Minibinder variants against a chagasin domain protein

The target was the proteinase inhibitor I42 chagasin domain-containing protein from Actinomycetes.

Target sequence: MAEVQVTDSGRVTSRVGDTVVVRLPENAATGYVWSVASLGDGLLLEEDSGSPVGSLSGGAPGEHVVRVQAEEPGTWHIDLQLARGWEAGPAEEKRITVEVS

Starting binder sequence: GEYILLITIFKDEKDPDDYYIVAILYDIEKRKYVPGSMIKVYDYDPDKDNQDLTVELKTDKGPVTVDLEGVEFPENLYIEDSPIGIVRITINQ

Predicted structure:
Amino acid sequence: MAEVQVTDSGRVTSRVGDTVVVRLPENAATGYVWSVASLGDGLLLEEDSGSPVGSLSGGAPGEHVVRVQAEEPGTWHIDLQLARGWEAGPAEEKRITVEVS
Amino acid sequence: GEYILLITIFKDEKDPDDYYIVAILYDIEKRKYVPGSMIKVYDYDPDKDNQDLTVELKTDKGPVTVDLEGVEFPENLYIEDSPIGIVRITINQ
């Protein structure tokens, strides 16, 4: 079982049973929060978390972590959006293409 | 459940006499920000006492009413020049 680290849109390769870990900068104090907009059927969401800001994190820049497990062979996507709750559309979008063998 | 309320005071760059607040809840157990809890509060005056800063934050366990006036702002917690305040909240549902 391996972990594949990802920090931006792009293509990664993996095997069934591997974990893809997406790490993106996030400071929710600004109102911008990452979310999973869609996830390919052969991928299983294991974690979708943000880090706290302030005394919990000591004021360091935050990070959003998405972990998925590759469940089925094929080409799948992880679609992520950075948005504020009061705005109509996302400010940023990321797509990770996961090729699973 | 246990939450951290995160509050940030921003100066409005288009109107230098105006401030606004961004507020959001962080769910400590789930380690996740609560998406429906995010709000923007306009026309904040940081120099006034007795402002009515009572807001309703939506959660997956129902709405929560919070008074933003009593929030502590630690001396060294900022996003750039905008101070960040925190308060721990317990929701009993």

All structures, and all gains and losses in binding, were computed rather than measured.

1. L6W, K32Y, Y33F and I86T gave a large predicted loss against the starting design. No reliable complex was modelled. Binder Lys32 had formed a salt bridge with target Asp48, and binder Tyr33 had hydrogen-bonded to the backbone of target Ser51. The replacements removed the charge and the hydroxyl that probably supported those bonds.

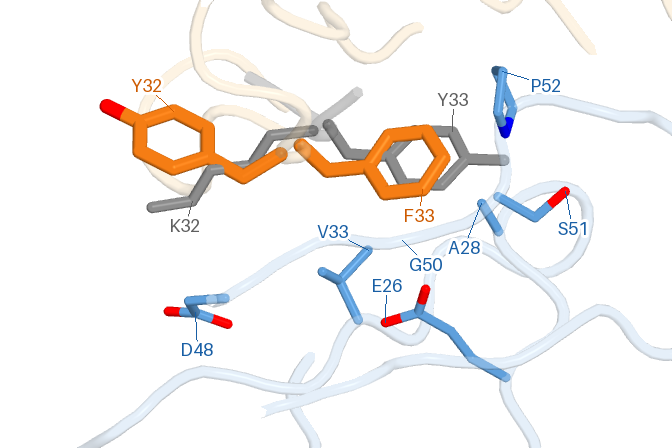
Y33F and K32Y near target Asp48 and Ser51, with old side chains gray, new ones orange and target residues blue. Throughout, dashed lines are the polar contacts of just the one model drawn; the description keeps to bonds found in a majority of the models.

2. With T8V, Y33I, L77H and I84M, predicted affinity decreased sharply. The binder's placement became uncertain. Its Thr8 had hydrogen-bonded to the backbone of target Ala29, which a valine side chain cannot do. Isoleucine may also have been a poor substitute for the binder's Tyr33 ring against target Ala28, Val33 and Gly50.

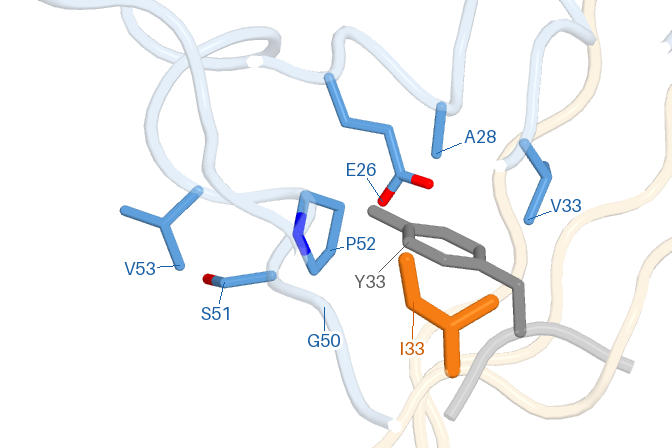
Y33I beside target Ala28, Val33 and Gly50.

3. F10V, K32D, Y33H and K40M were predicted to weaken binding greatly. With no dependable pose, the causes could only be inferred. K32D put a negative charge where the binder had paired with target Asp48, and F10V shrank a side chain that had rested on target Thr30.

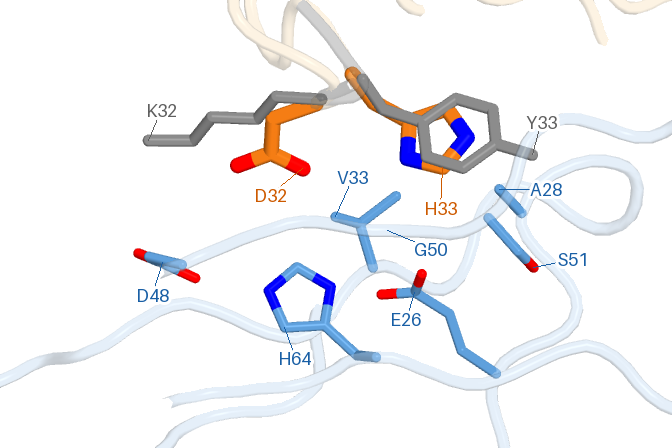
Y33H and K32D with target Val33, Asp48 and Ser51.

4. The variant with F10Y, Y26F, I39L and K40Y was predicted to bind much more weakly. Its docking was unresolved. Binder Tyr26 had hydrogen-bonded to the backbone of target Gly50, so losing its hydroxyl may have mattered, as may the added bulk near target Thr30 and Trp86.

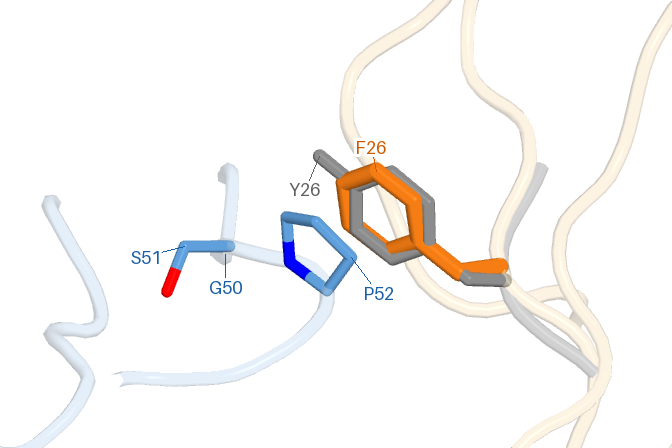
Y26F alongside target Gly50, Ser51 and Pro52.

5. A large predicted loss followed M38K, I39S, V41T and G70N. No convincing complex emerged. Binder Met38 had lain against target Gly31, Arg84, Gly85 and Trp86. A lysine near that arginine, with two more polar residues in the same binder strand, may have suited this patch poorly.

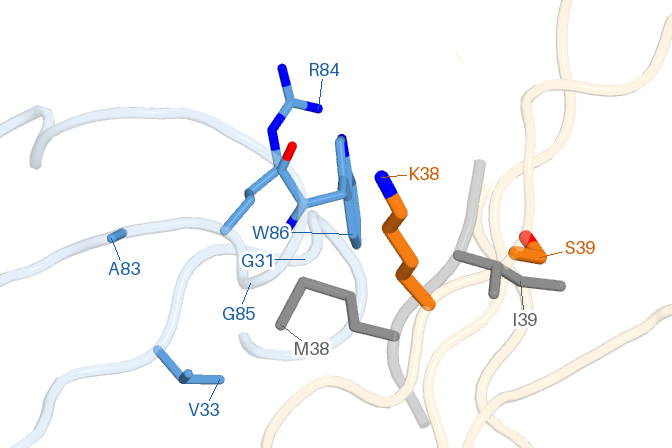
M38K and I39S near target Arg84, Gly85 and Trp86.

6. L6Y, V22I, Y33R and L77V were predicted to diminish binding severely, so the starting sequence remained the working design. The variant could not be placed reliably. Y33R brought a flexible, charged side chain to a largely nonpolar patch, and L6Y may have crowded target Ala29 and Val53.

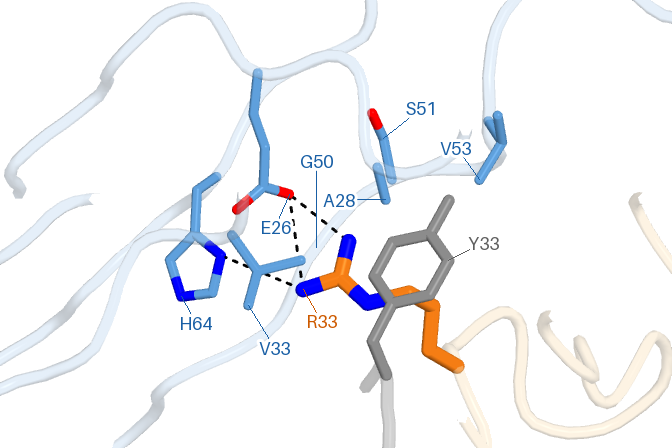
Y33R with target Ala28, Val33, Gly50 and Ser51.

7. Predicted affinity decreased with L6M, Y26Q, R31E and K40A. The binder shifted, losing its salt bridges to target Glu47 and Asp48 and its hydrogen bonds to target Gly50 and Ser51. Reversing the charge of binder Arg31 beside those acidic residues was a plausible cause. New hydrogen bonds from binder Tyr20 and Tyr42 to target Arg84 and Trp86, respectively, apparently did not compensate.

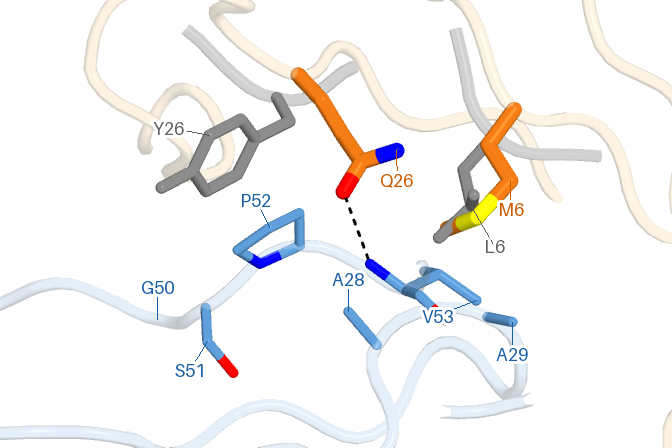
Y26Q and L6M near target Ala29, Gly50, Pro52 and Val53.

8. Predicted affinity increased with I24S, K32R, S37Q and M38R, and this variant became the working design. Binder Ile24 had only grazed target Ala28, whereas the small, polar Ser24 hydrogen-bonded to its backbone. Binder Arg32 exchanged the salt bridge for a hydrogen bond to the backbone of target Asp48 and lay against target Ser49. Binder Arg38 retained only target Trp86 from methionine's contacts, but binder Gly36 gained backbone hydrogen bonds with target Gly31 and Gly85. The added bonding may have explained the gain, though no replacement was isolated.

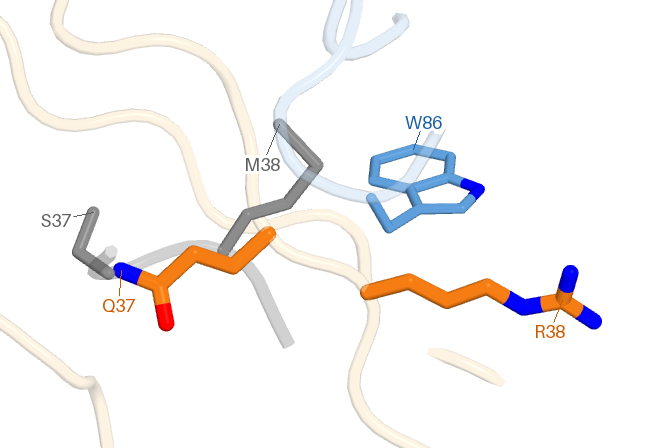
M38R and S37Q beside target Trp86, with the old binder overlaid on the new pose.

9. V22D, R31L, R32K and Y33E produced a large predicted loss against the new working design. No trustworthy pose remained. Carboxylates probably fitted badly where binder Val22 had met target Trp86 and binder Tyr33 had covered target Ala28 and Val33, since burying an unpaired charge is costly.

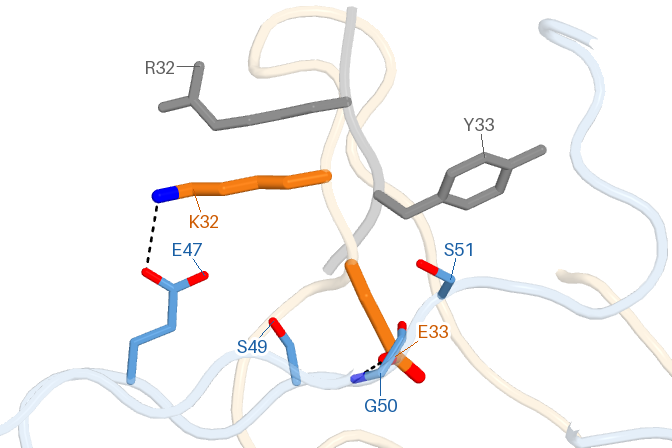
Y33E and R32K near target Glu47, Ser49 and Gly50, with the old binder overlaid on the new pose.

10. K30H, R32K, P35K and R38I were predicted to weaken binding. Binder Lys32 recovered the salt bridge with target Asp48 but lost the backbone bond, and binder Lys35 reached target Ser35. Binder Ile38 scarcely met target Trp86, and binder Gly36 lost its backbone bonds, suggesting that the nearby replacements had disturbed that segment.

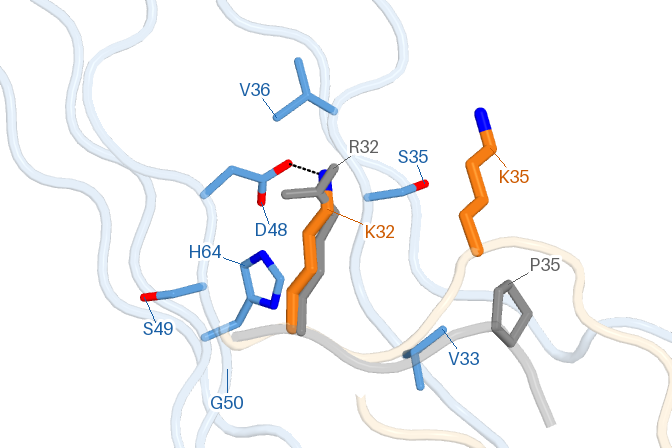
R32K and P35K with target Ser35, Asp48 and Ser49.

11. The binder carrying K30R, R31S, P35L and Y78S was predicted to bind more weakly. Its Ser31 kept the backbone bond with target Gly50 but had no charge to pair with target Glu47. Binder Leu35 gained contact with target Gly85, which seemingly did not offset lost packing at target Ala29 and Thr30 or the lost bond to the target's Asp48 backbone.

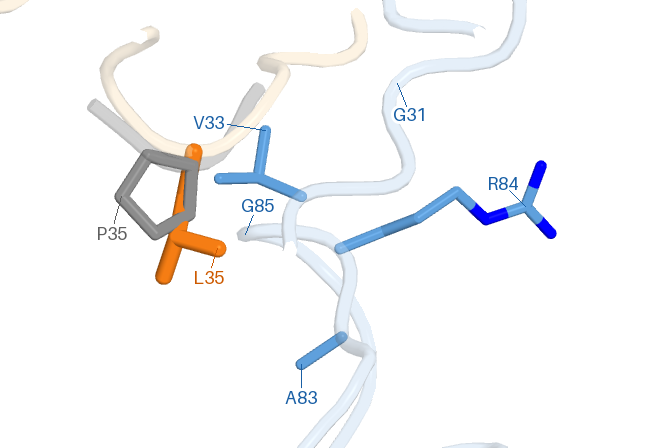
P35L near target Gly31, Val33 and Gly85.

12. L6I, V22I, Q37D and R38M were predicted to strengthen binding and were carried into the working design. Binder Ile6 met target Ala29 and Val53 instead of Ala28, while binder Ile22, one carbon larger than valine, reached target Thr30 as well as Trp86. Binder Tyr26 and Tyr33 also gained packing, and binder Met38 stayed against target Trp86. Better nonpolar fit from the combined replacements probably outweighed the hydrogen bonds lost by binder Tyr26 and Gly36.

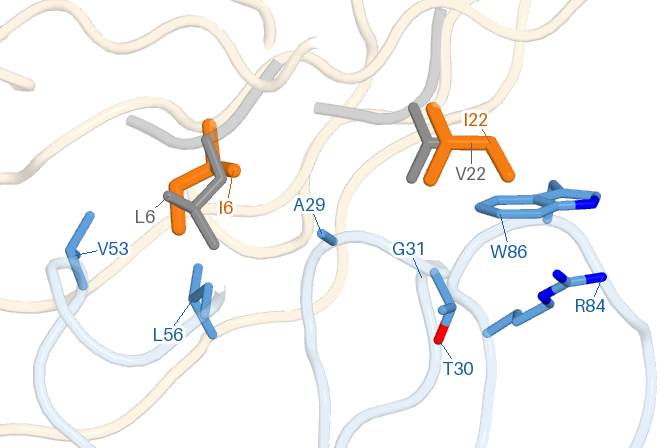
V22I and L6I with target Ala29, Thr30, Val53 and Trp86.

13. I6N, K30I, Y33H and P35Q sharply decreased predicted affinity. The binding mode became uncertain. Binder Ile6 had contacted target Ala29 and Val53, and binder Tyr33 and Pro35 had both met target Val33, so more polar side chains probably matched these surfaces poorly.

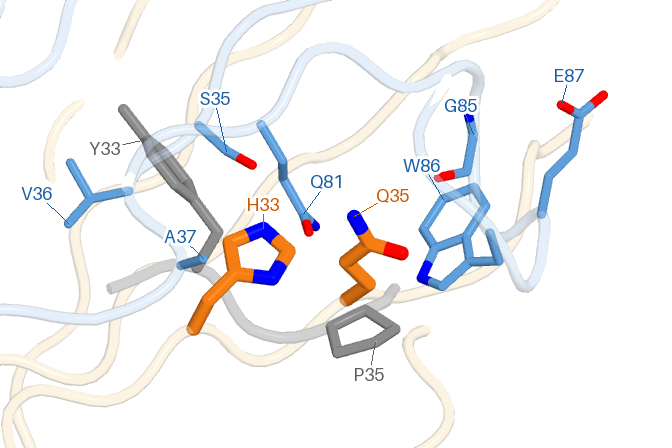
Y33H and P35Q near target Ser35, Gly85 and Trp86, with the old binder overlaid on the new pose.

14. For Y26R, Y33F, P35D and M38Y, the predicted loss was large. No reliable arrangement was found. Charges replaced binder side chains that had rested on target Pro52, Val53 and Val33, a likely penalty. As in variant 1, keeping a ring at binder position 33 did not rescue the combination.

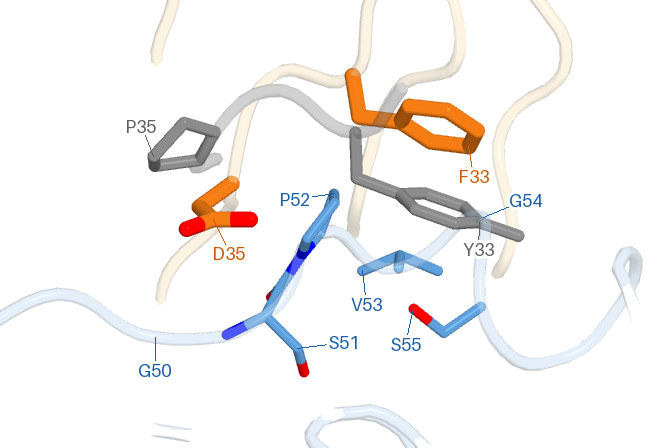
Y33F and P35D near target Gly50, Pro52 and Val53, with the old binder overlaid on the new pose.

15. R31P, R32D, Y33L and Y78F were predicted to diminish binding greatly. The complex was poorly defined. Proline lacks an amide hydrogen and distorts strands, so it may have broken the backbone pairing of binder position 31 with target Gly50. Binder Asp32 may also have repelled target Asp48.

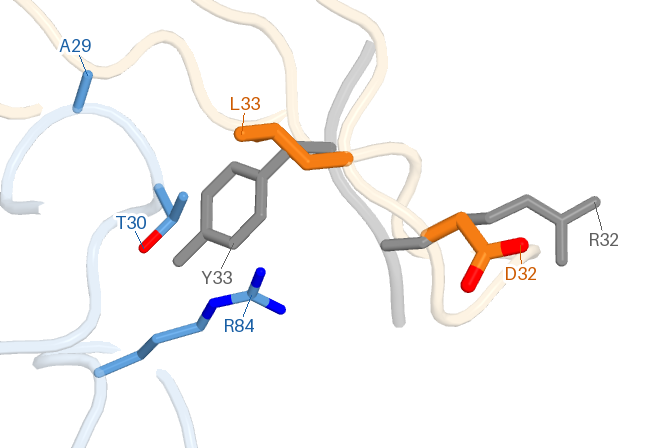
Y33L and R32D near target Ala29, Thr30 and Arg84, with the old binder overlaid on the new pose.

16. Predicted affinity decreased steeply with I22V, R32K, Y78G and E80D. Binder Val22 kept target Trp86 but no longer reached Thr30, and binder Lys32 held only the salt bridge with target Asp48. Binder Ile4 and Tyr26 both left target Val53. Reduced packing was a likely contributor, and glycine at binder position 78 may have loosened its strand.

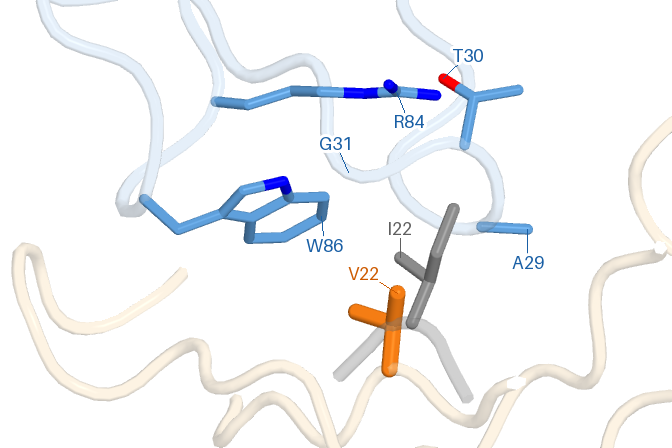
I22V beside target Thr30 and Trp86.

17. The I4M, I22R, L77M and Y78A variant was predicted to bind far more weakly. It had no dependable pose. Arginine was probably too long and too polar for the space binder Ile22 had filled against target Thr30 and Trp86, although the other replacements could have contributed.

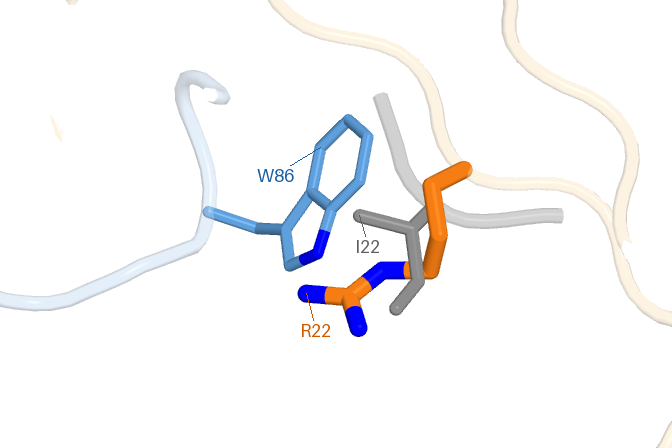
I22R near target Trp86, with the old binder overlaid on the new pose.

18. I6L, R32K, N50I and P83K gave a predicted loss. Binder Lys32 kept the salt bridge with target Asp48 without arginine's backbone bond or packing. Binder Leu6 added contact with target Ala28 while binder Ser24 lost its hold there, hinting at competition for that space. Binder positions 50 and 83 made no lasting target contact before or after.

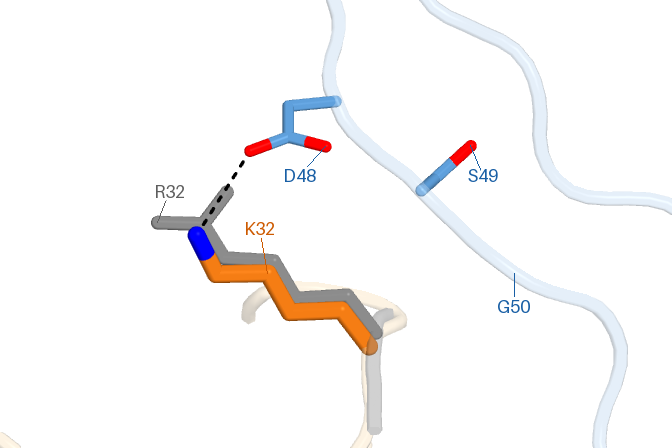
R32K with target Asp48, Ser49 and Gly50.

19. I22V, G70N, Y78D and P83F were predicted to weaken binding greatly. Binder Val22 again fell short of target Thr30, binder Tyr26 left target Val53 despite bonding to Gly50, and binder Pro35 left target Val33. Binder Tyr78 had only brushed the target, and the contacts did not fully explain so large a loss.

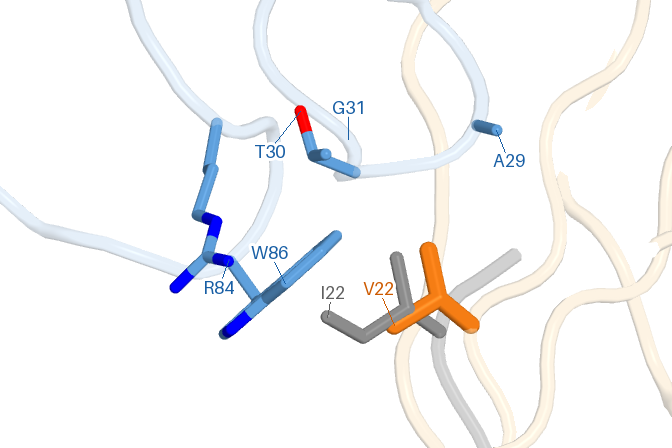
I22V near target Ala29, Thr30 and Trp86.

The best design was variant 12, which built on variant 8 and was predicted to bind far more tightly than the start. Its net replacements were L6I, V22I, I24S, K32R and S37D.

Final binder sequence: GEYILIITIFKDEKDPDDYYIIASLYDIEKRRYVPGDMIKVYDYDPDKDNQDLTVELKTDKGPVTVDLEGVEFPENLYIEDSPIGIVRITINQ

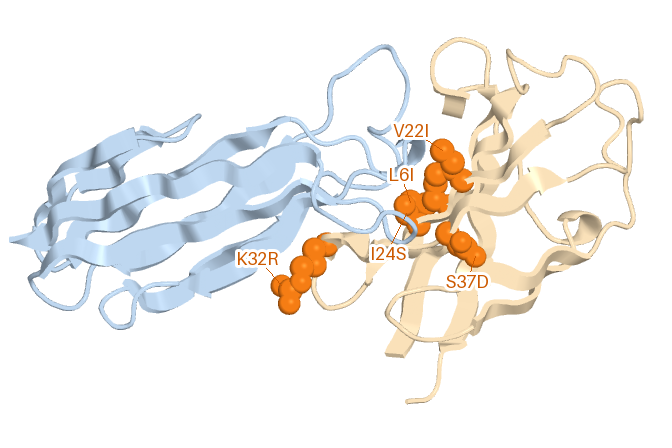
The final complex, with the target pale blue, the binder pale orange and side chains that differ from the start as orange spheres.

The predictions favored a binder sheet with closely fitted nonpolar side chains: Ile4, Ile6 and Ile84 over the target's Ala29 and Val53 patch, Ile22 against target Thr30 and Trp86, and Met38 on target Trp86, where arginine was also tolerated. They favored binder Tyr26 over target Pro52 and Val53, binder Pro35 on target Val33, and binder Tyr33 both covering target Ala28, Val33 and Gly50 and bonding to target Ser51.

The favored polar contacts mostly engaged the target's backbone: small hydroxyl residues at binder positions 8 and 24 for target Ala29 and Ala28, and backbone pairing between binder Arg31 and target Gly50. Binder Arg32 offered target Asp48 charge, hydrogen bonding and packing together.

Because replacements always came in groups, each preference remained an inference. The predictions disfavored combinations that replaced binder Tyr33 or Pro35, shortened Ile22 or put a charge there, returned Arg32 to lysine, or placed acidic residues at binder positions 31 and 32, opposite target Glu47 and Asp48.